Target, DUF4913 domain-containing protein (possibly one domain of it): MGLGEETANLLDAAFEGPEPQEETPEAPEARLVYANVYEFVSQWLRFMYRRNVNGKSAYWNATWWNSQEAESRLTELWRTWEYYRQDPIGMAFWWRDFCDPTMSILLSEDGPFKATWDEDRDRSNGKEPLACAPAPEGMFRDERADGRMPPTKLTGTDPVDARSRALS
Starting binder, an 80-residue minibinder: SDKEAVREMIRKLEELRKGKADPDELQSEFQEIYRSGALEDYYWQIFNDLFLLFIRALDDNDPEAIEEELESLRRKLDRA

Predicted structure:
Amino acid sequence: MGLGEETANLLDAAFEGPEPQEETPEAPEARLVYANVYEFVSQWLRFMYRRNVNGKSAYWNATWWNSQEAESRLTELWRTWEYYRQDPIGMAFWWRDFCDPTMSILLSEDGPFKATWDEDRDRSNGKEPLACAPAPEGMFRDERADGRMPPTKLTGTDPVDARSRALS
Amino acid sequence: SDKEAVREMIRKLEELRKGKADPDELQSEFQEIYRSGALEDYYWQIFNDLFLLFIRALDDNDPEAIEEELESLRRKLDRA
């Protein structure tokens, strides 16, 4: 059992004095780690979310951006990743609240990829990264040029609130 | 070995925190390990947490919390 984790969280709160805070009024602007959703998927997500994508119980598409639904959902997943990665425990909630629901829908029989399933292109066996083809040049622009990822406020946005929502 | 690969990346992050490493080179090394796909699942978890910690370190985010989390990852690795 995770006594150490739960106990550590409770003991840290109980033994630590008033929370230091930081409300840094002017945290440096966080810049995007990835320039666009394609970089997020091709350089991180596909390696971290591996499933037995077999064209029977799960479906994927190496050119996922050709589905407007998938591109939109993965863009939202990328943007929430950029928001939550800035906090030490934000990623736990990102996995449960955003990644798992999004990827469950996308890989499902009712998702956007069943109709375009290609056995030779899209399969991966759960130990392999999800398939991802090279994107055509110029298809994904560098969104860092927009300069607008506000700094995370997770030190003012309590991870306990996110945990409470997950429990409901 | 997977354990030694992750331990080396921890060491490099420690060097970065001392101002002794090039962050762009270190990010490229993380990406190469992601591309290789070679790590067993337990080591992937530690490695991914380490990458996210590296990214937070680049953002000049709370260095004391970063050091505490780095030590926690080192202990998890040693227990593997």

The site on the target combines helical residues Q43, W44, F47, M48, W81, R85, Q86 and M91 with loop residues A30, V33, Y34, R50, D87, P88, T152 and T157. Much of it is aromatic or greasy, with positive charge at R50 and R85. No binding measurement underlies this note; structures and outcomes alike are computed. Each design is compared with the baseline, meaning the best design so far. The first baseline is the starting binder, whose placement on the target is too uncertain for its contacts to be read.

## Design 1: Q27→M + W44→Y + F51→V

Q27 lies in binder helix 2, W44 and F51 in helix 3. What they touch on the target cannot be said, because the baseline has no reliable placement. In the Q27→M + W44→Y + F51→V variant, the predicted interaction with the target is weakened, and the baseline stays. The new side chains have no dependable placement either, so the contacts offer no explanation, and the three effects cannot be separated.

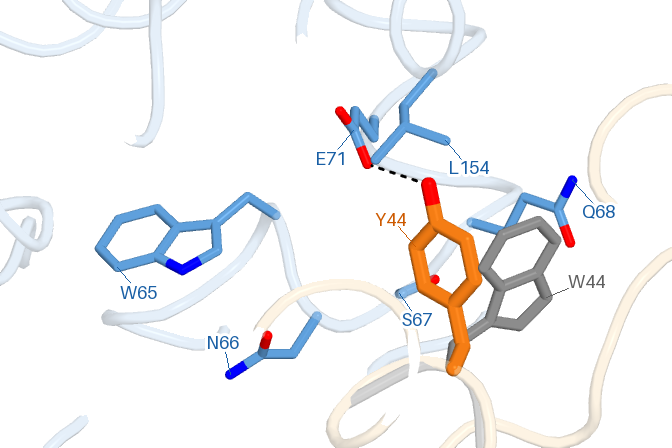
Close-up of W44→Y, with the old side chain in gray, the new one in orange and target residues W65, N66, S67, Q68, E71 and L154 in blue. The close-ups each come from a single predicted structure, whose polar contacts are dashed; the text follows the consensus of the predictions, so the two can differ.

## Design 2: W44→L

Binder W44, in helix 3, is now replaced by leucine alone; its own contacts remain unreadable. The model suggests that W44→L leaves affinity for the target higher than before, and the variant becomes the baseline. L44 now packs against target M48. A plausible reason is that a mid-sized greasy side chain suits a flexible, greasy methionine.

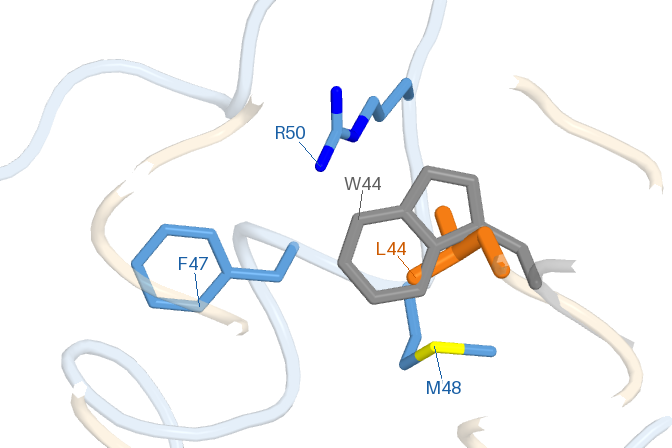
Close-up of W44→L with target residues F47, M48 and R50.

## Design 3: N48→L

One helical turn further along, binder N48 hydrogen-bonds to target W44 and packs against target W44 and M48. Leucine takes its place. I'd call N48→L a clear loser for binding the target, as predicted, and the baseline stands. L48 has no trustworthy placement. Leucine's side chain cannot hydrogen-bond, so losing that bond to W44 probably contributes.

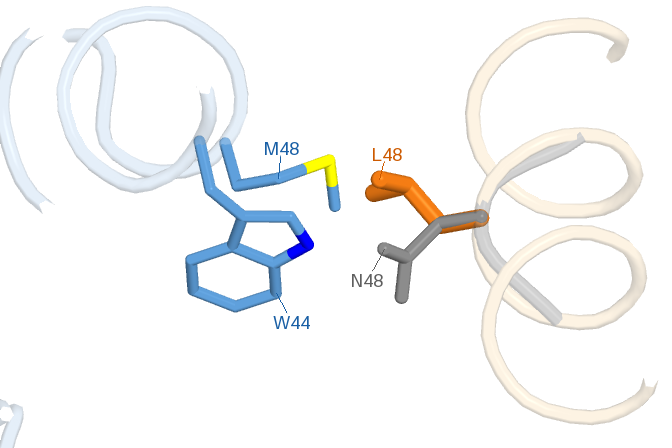
Close-up of N48→L with target residues W44 and M48.

## Design 4: N48→Q + R56→L + D59→P

All three positions are in binder helix 3. N48 makes the contacts just described, R56 packs against target P88, and D59 forms a salt bridge with target R85. If N48→Q + R56→L + D59→P goes ahead, the baseline is predicted to remain much the better binder of the target, so it is kept. None of the new residues is placed reliably. Proline cannot replace the charge of D59, which may account for part of the loss, but the shares of the three substitutions are unknown.

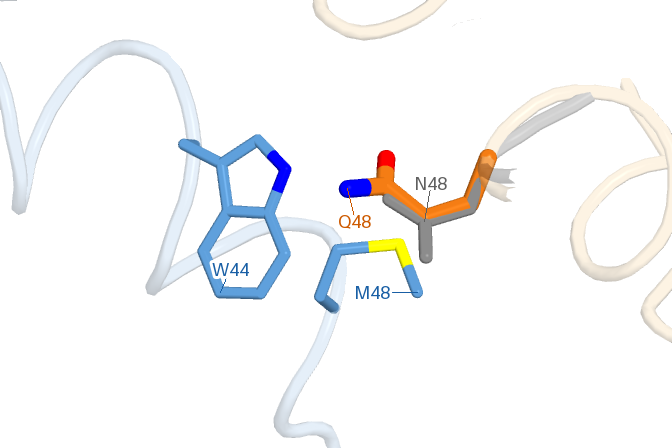
Close-up of N48→Q with target residues W44 and M48.

## Design 5: D60→G

D60 sits in the loop after binder helix 3 and makes no lasting contact with the target. The predicted outcome of D60→G is a gain in binding to the target, and the variant becomes the baseline. G60 makes no lasting contact either, so the interface does not explain the improvement.

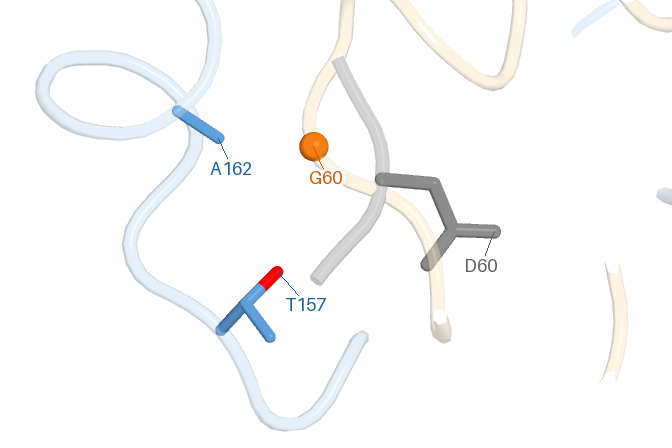
Close-up of D60→G with target residues T157 and A162.

## Design 6: R56→W

Binder R56, near the end of helix 3, packs against target P88. Tryptophan replaces its long, charged side chain with a bulky aromatic one. By the model's estimate, R56→W renders the binder far less sticky toward the target, so the baseline is unchanged. W56 actually gains contacts: it hydrogen-bonds to the backbone of target R85 and packs against Q86 and P88. The binder also shifts on the target, perhaps because tryptophan's bulk is hard to accommodate; the local contacts alone do not explain the loss.

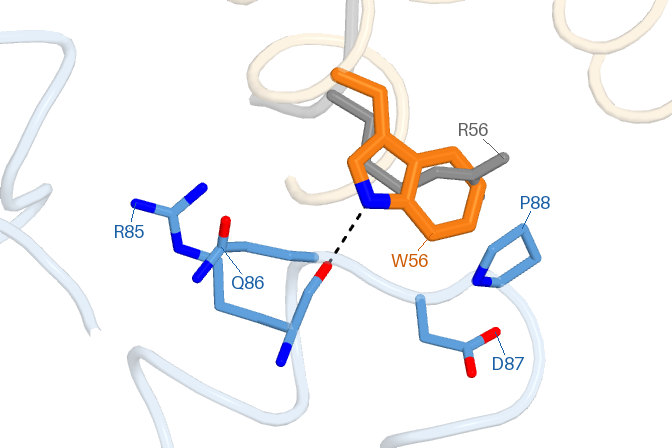
Close-up of R56→W with target residues R85, Q86, D87 and P88.

## Design 7: I55→L + E68→R

Binder I55, in helix 3, packs against target V33 and R85. E68, in helix 4, has no lasting target contact. In the I55→L + E68→R variant, the interaction with the target is predicted to be strengthened, and this pair is carried forward. L55 keeps V33 but exchanges R85 for W81, while R68 still touches nothing steadily. The binder shifts as well. Greasy leucine against aromatic W81 is a reasonable pairing, though the gain cannot be assigned to either substitution.

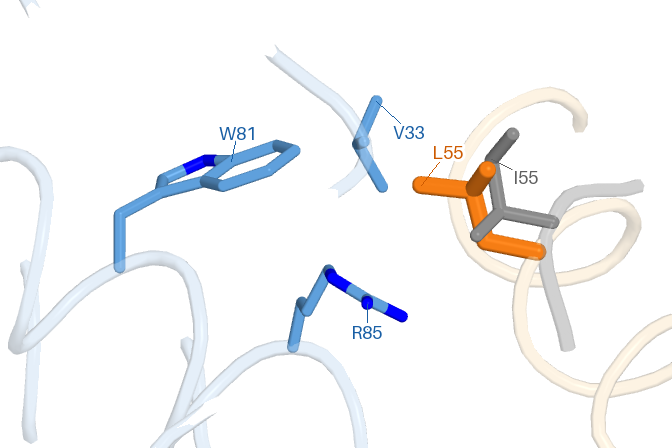
Close-up of I55→L with target residues V33, W81 and R85.

## Design 8: Y34→P + L58→V

Binder Y34, in helix 2, hydrogen-bonds to target W44 and packs against target W44, F47 and M48. L58, in helix 3, makes no steady contact. The model suggests that Y34→P + L58→V leaves affinity for the target much lower than before; the baseline holds. P34 only grazes target Q43 and F47, and V58 touches nothing steadily. The binder moves: Q31 and F51 gain contacts with V33, while Q31 loses its packing on Q43 and L55 its packing on W81. Proline has neither tyrosine's ring nor its hydroxyl, a likely factor in the loss.

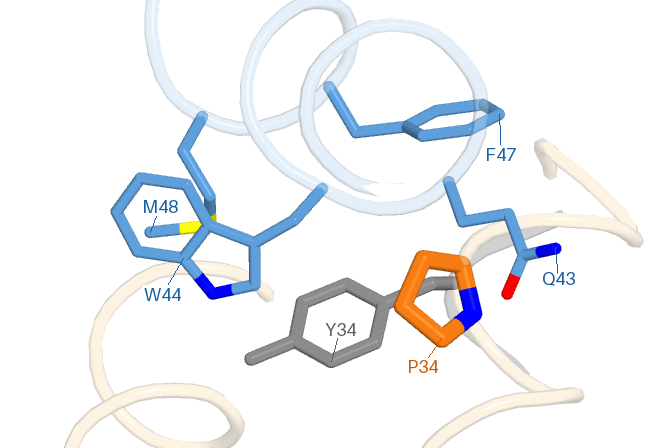
Close-up of Y34→P with target residues Q43, W44, F47 and M48.

## Design 9: R35→I + R56→K

Binder R35, in helix 2, makes slight contact with target F47. R56, in helix 3, now packs against target Q86 and P88. I'd call R35→I + R56→K a heavy loser for binding the target on these predictions, and it is not kept. I35 packs more fully against F47, but K56 has only a faint contact with R85, and the binder shifts. Lysine keeps the positive charge but not arginine's packing, which may matter here; the pair leaves the cause unsettled.

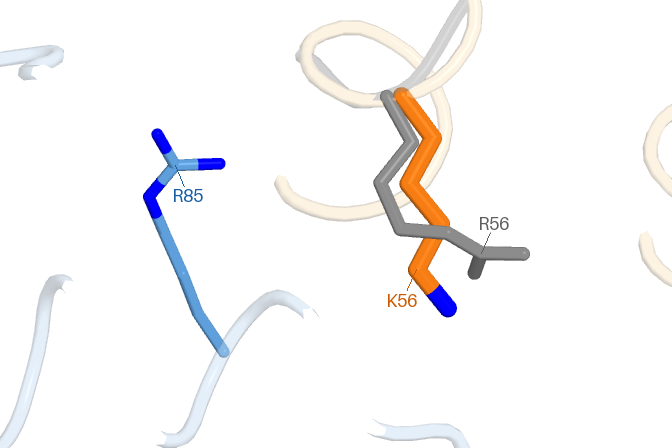
Close-up of R56→K with target residue R85.

## Design 10: Q31→H + N61→R + D62→P

Binder Q31, in helix 2, hydrogen-bonds to the backbone of target Q43 and packs against that residue. N61 and D62, in the loop after helix 3, have no steady contacts. If Q31→H + N61→R + D62→P goes ahead, the baseline is predicted to be outperformed as a binder of the target, so this variant replaces it. H31 hydrogen-bonds to target Y34 and packs against Y34 and Q43. R61 hydrogen-bonds to the backbone of Q86, and P62 touches nothing steadily. The added polar contacts may help, but no single substitution can be credited.

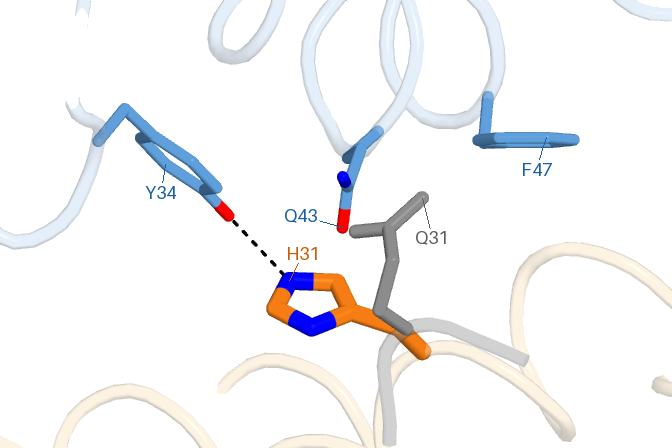
Close-up of Q31→H with target residues Y34, Q43 and F47.

## Design 11: R56→W

The tryptophan substitution returns on the new baseline, where binder R56 packs against target Q86 and P88. The predicted outcome of R56→W is a large loss of binding to the target, and the baseline stays. W56 hydrogen-bonds to the backbone of R85 and keeps P88, but its packing on Q86 is gone. As before, tryptophan's bulk may be poorly tolerated here.

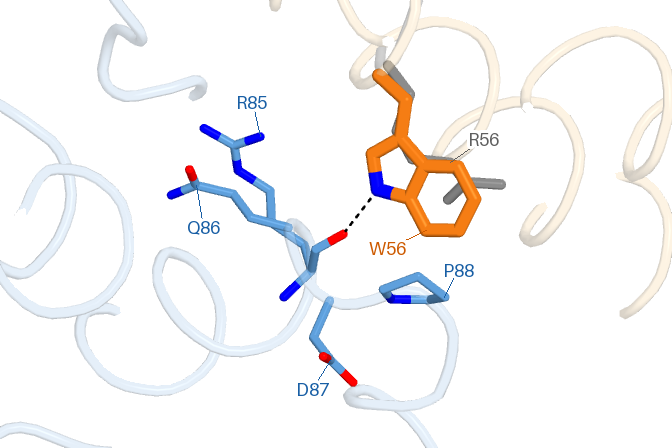
Close-up of R56→W on the newer baseline, with target residues R85, Q86, D87 and P88.

## Design 12: L52→E

Binder L52, in helix 3, lies lightly against target W81, R85 and M91. Glutamate brings a negative charge. In the model, L52→E renders the binder much less sticky toward the target, and it is set aside. E52 has no dependable placement. A charge beside greasy W81 and M91 is probably unfavorable, even with R85 nearby.

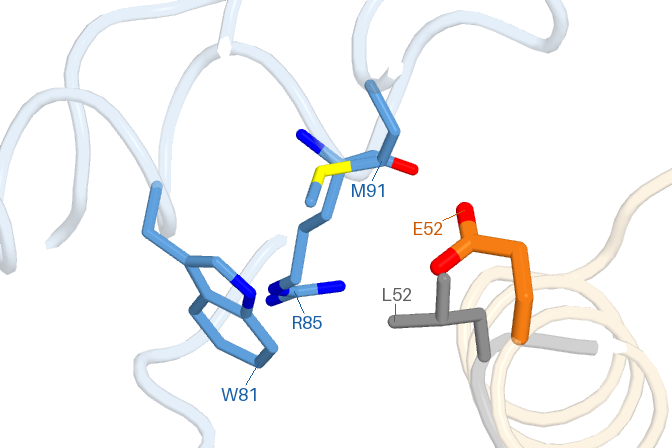
Close-up of L52→E with target residues W81, R85 and M91.

## Design 13: K18→Y + Y34→L + R56→W

Binder K18, in helix 1, has no steady contact. Y34 packs against target W44, F47 and M48, and R56 against Q86 and P88. In the K18→Y + Y34→L + R56→W variant, the predicted interaction with the target is greatly weakened, so the baseline persists. Y18 remains without contact, L34 loses M48, and W56 trades Q86 for a hydrogen bond to the backbone of R85. Since R56→W alone already brings a large predicted loss, the other two substitutions cannot be judged.

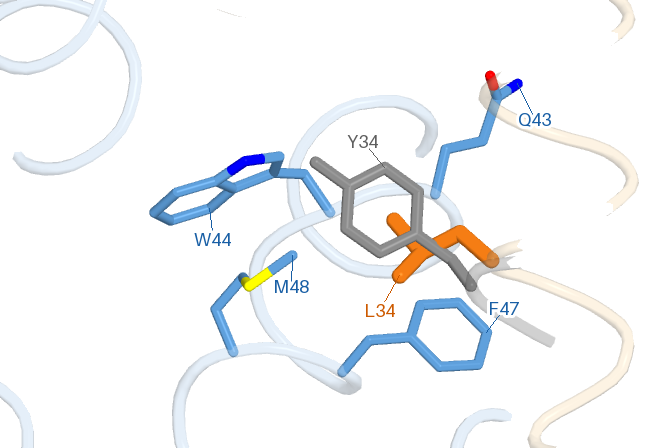
Close-up of Y34→L with target residues Q43, W44, F47 and M48.

## Design 14: D2→P

D2 sits near the start of binder helix 1, without steady target contact. The model suggests that D2→P leaves affinity for the target about where it was, and the baseline is retained. P2 makes no steady contact either, consistent with a position away from the interface.

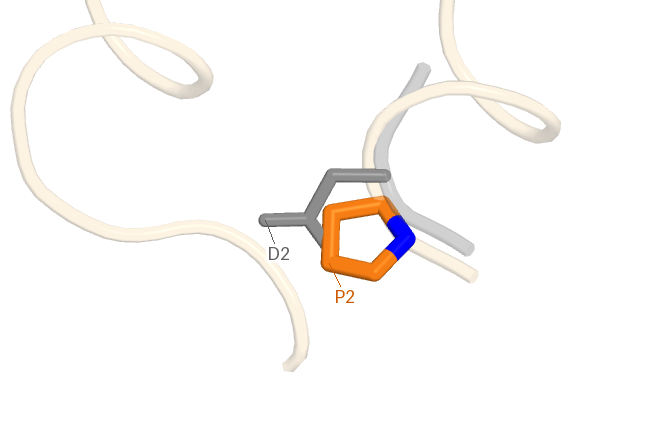
Close-up of D2→P, with no target residue close enough to be drawn.

## Design 15: F51→E

Binder F51, in helix 3, packs against target W44 and W81. Glutamate replaces its ring with a charged chain. I'd call F51→E a marked loser for binding the target, by prediction, and the baseline is kept. E51 cannot be placed with confidence. Losing an aromatic, greasy partner for two tryptophans is the likely reason.

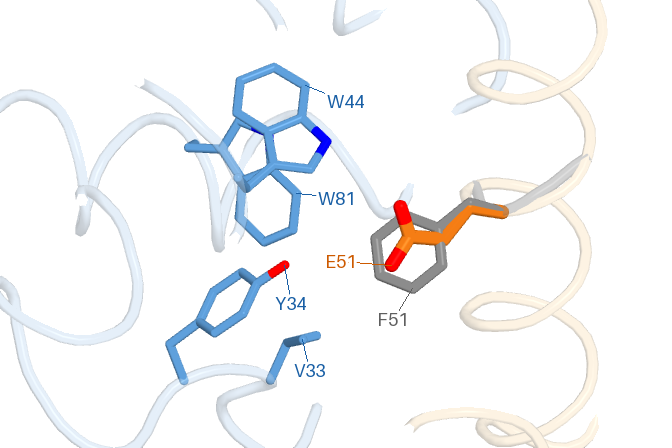
Close-up of F51→E with target residues V33, Y34, W44 and W81.

## Design 16: H31→Y

Binder H31, in helix 2, hydrogen-bonds to target Y34 and packs against Y34 and Q43. If H31→Y goes ahead, the baseline is predicted to remain the better binder of the target, and it stays in place. Y31 keeps its packing on Q43 but loses both contacts with Y34, which may explain the decline.

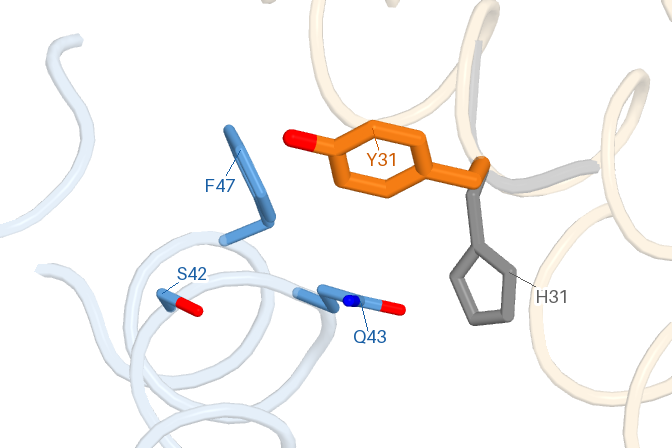
Close-up of H31→Y with target residues S42, Q43 and F47.

## The best design and what the target wants

The overall best is the variant from design 10, predicted to bind far better than the starting binder, with a confidently modelled interface. It carries Q31→H, W44→L, I55→L, D60→G, N61→R, D62→P and E68→R.

Best design: SDKEAVREMIRKLEELRKGKADPDELQSEFHEIYRSGALEDYYLQIFNDLFLLFLRALDGRPPEAIERELESLRRKLDRA

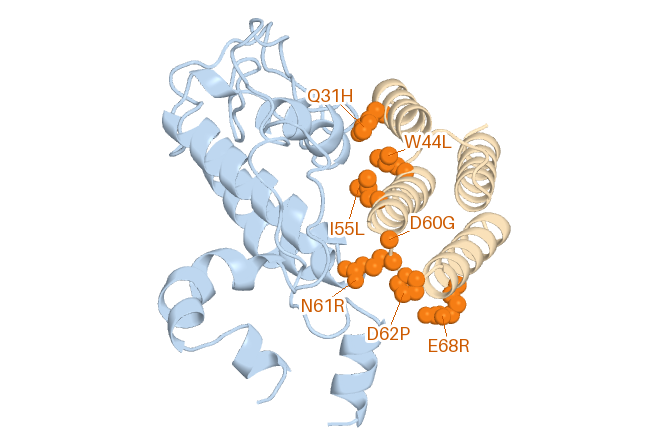
The whole complex, target in pale blue and binder in pale orange, with the side chains that differ from the start as orange spheres.

The predictions favor a binder whose helices 2 and 3 carry the interface. Against the target's W44, F47, M48 and W81, they favor greasy or aromatic side chains: L44, F51 and, less certainly, Y34 and L55, whose substitutions came in combinations. L52 is best left uncharged. N48 appears to need its polar side chain, since leucine fails there; glutamine was tried only alongside other changes.

At the target's R85 to P88 stretch, arginine is favored at position 56. Tryptophan fails there twice on its own, despite making contacts, so contact alone is a poor guide. D59 offers a negative charge to R85, though its replacement was never tested alone. Histidine is favored over tyrosine at position 31, and R61 adds a plausible polar contact. The loop accepts glycine at position 60, for reasons the contacts do not show.

What the predictions advise against is a charge among the tryptophans, extra bulk at position 56 and, more tentatively, proline within the helices that face the target.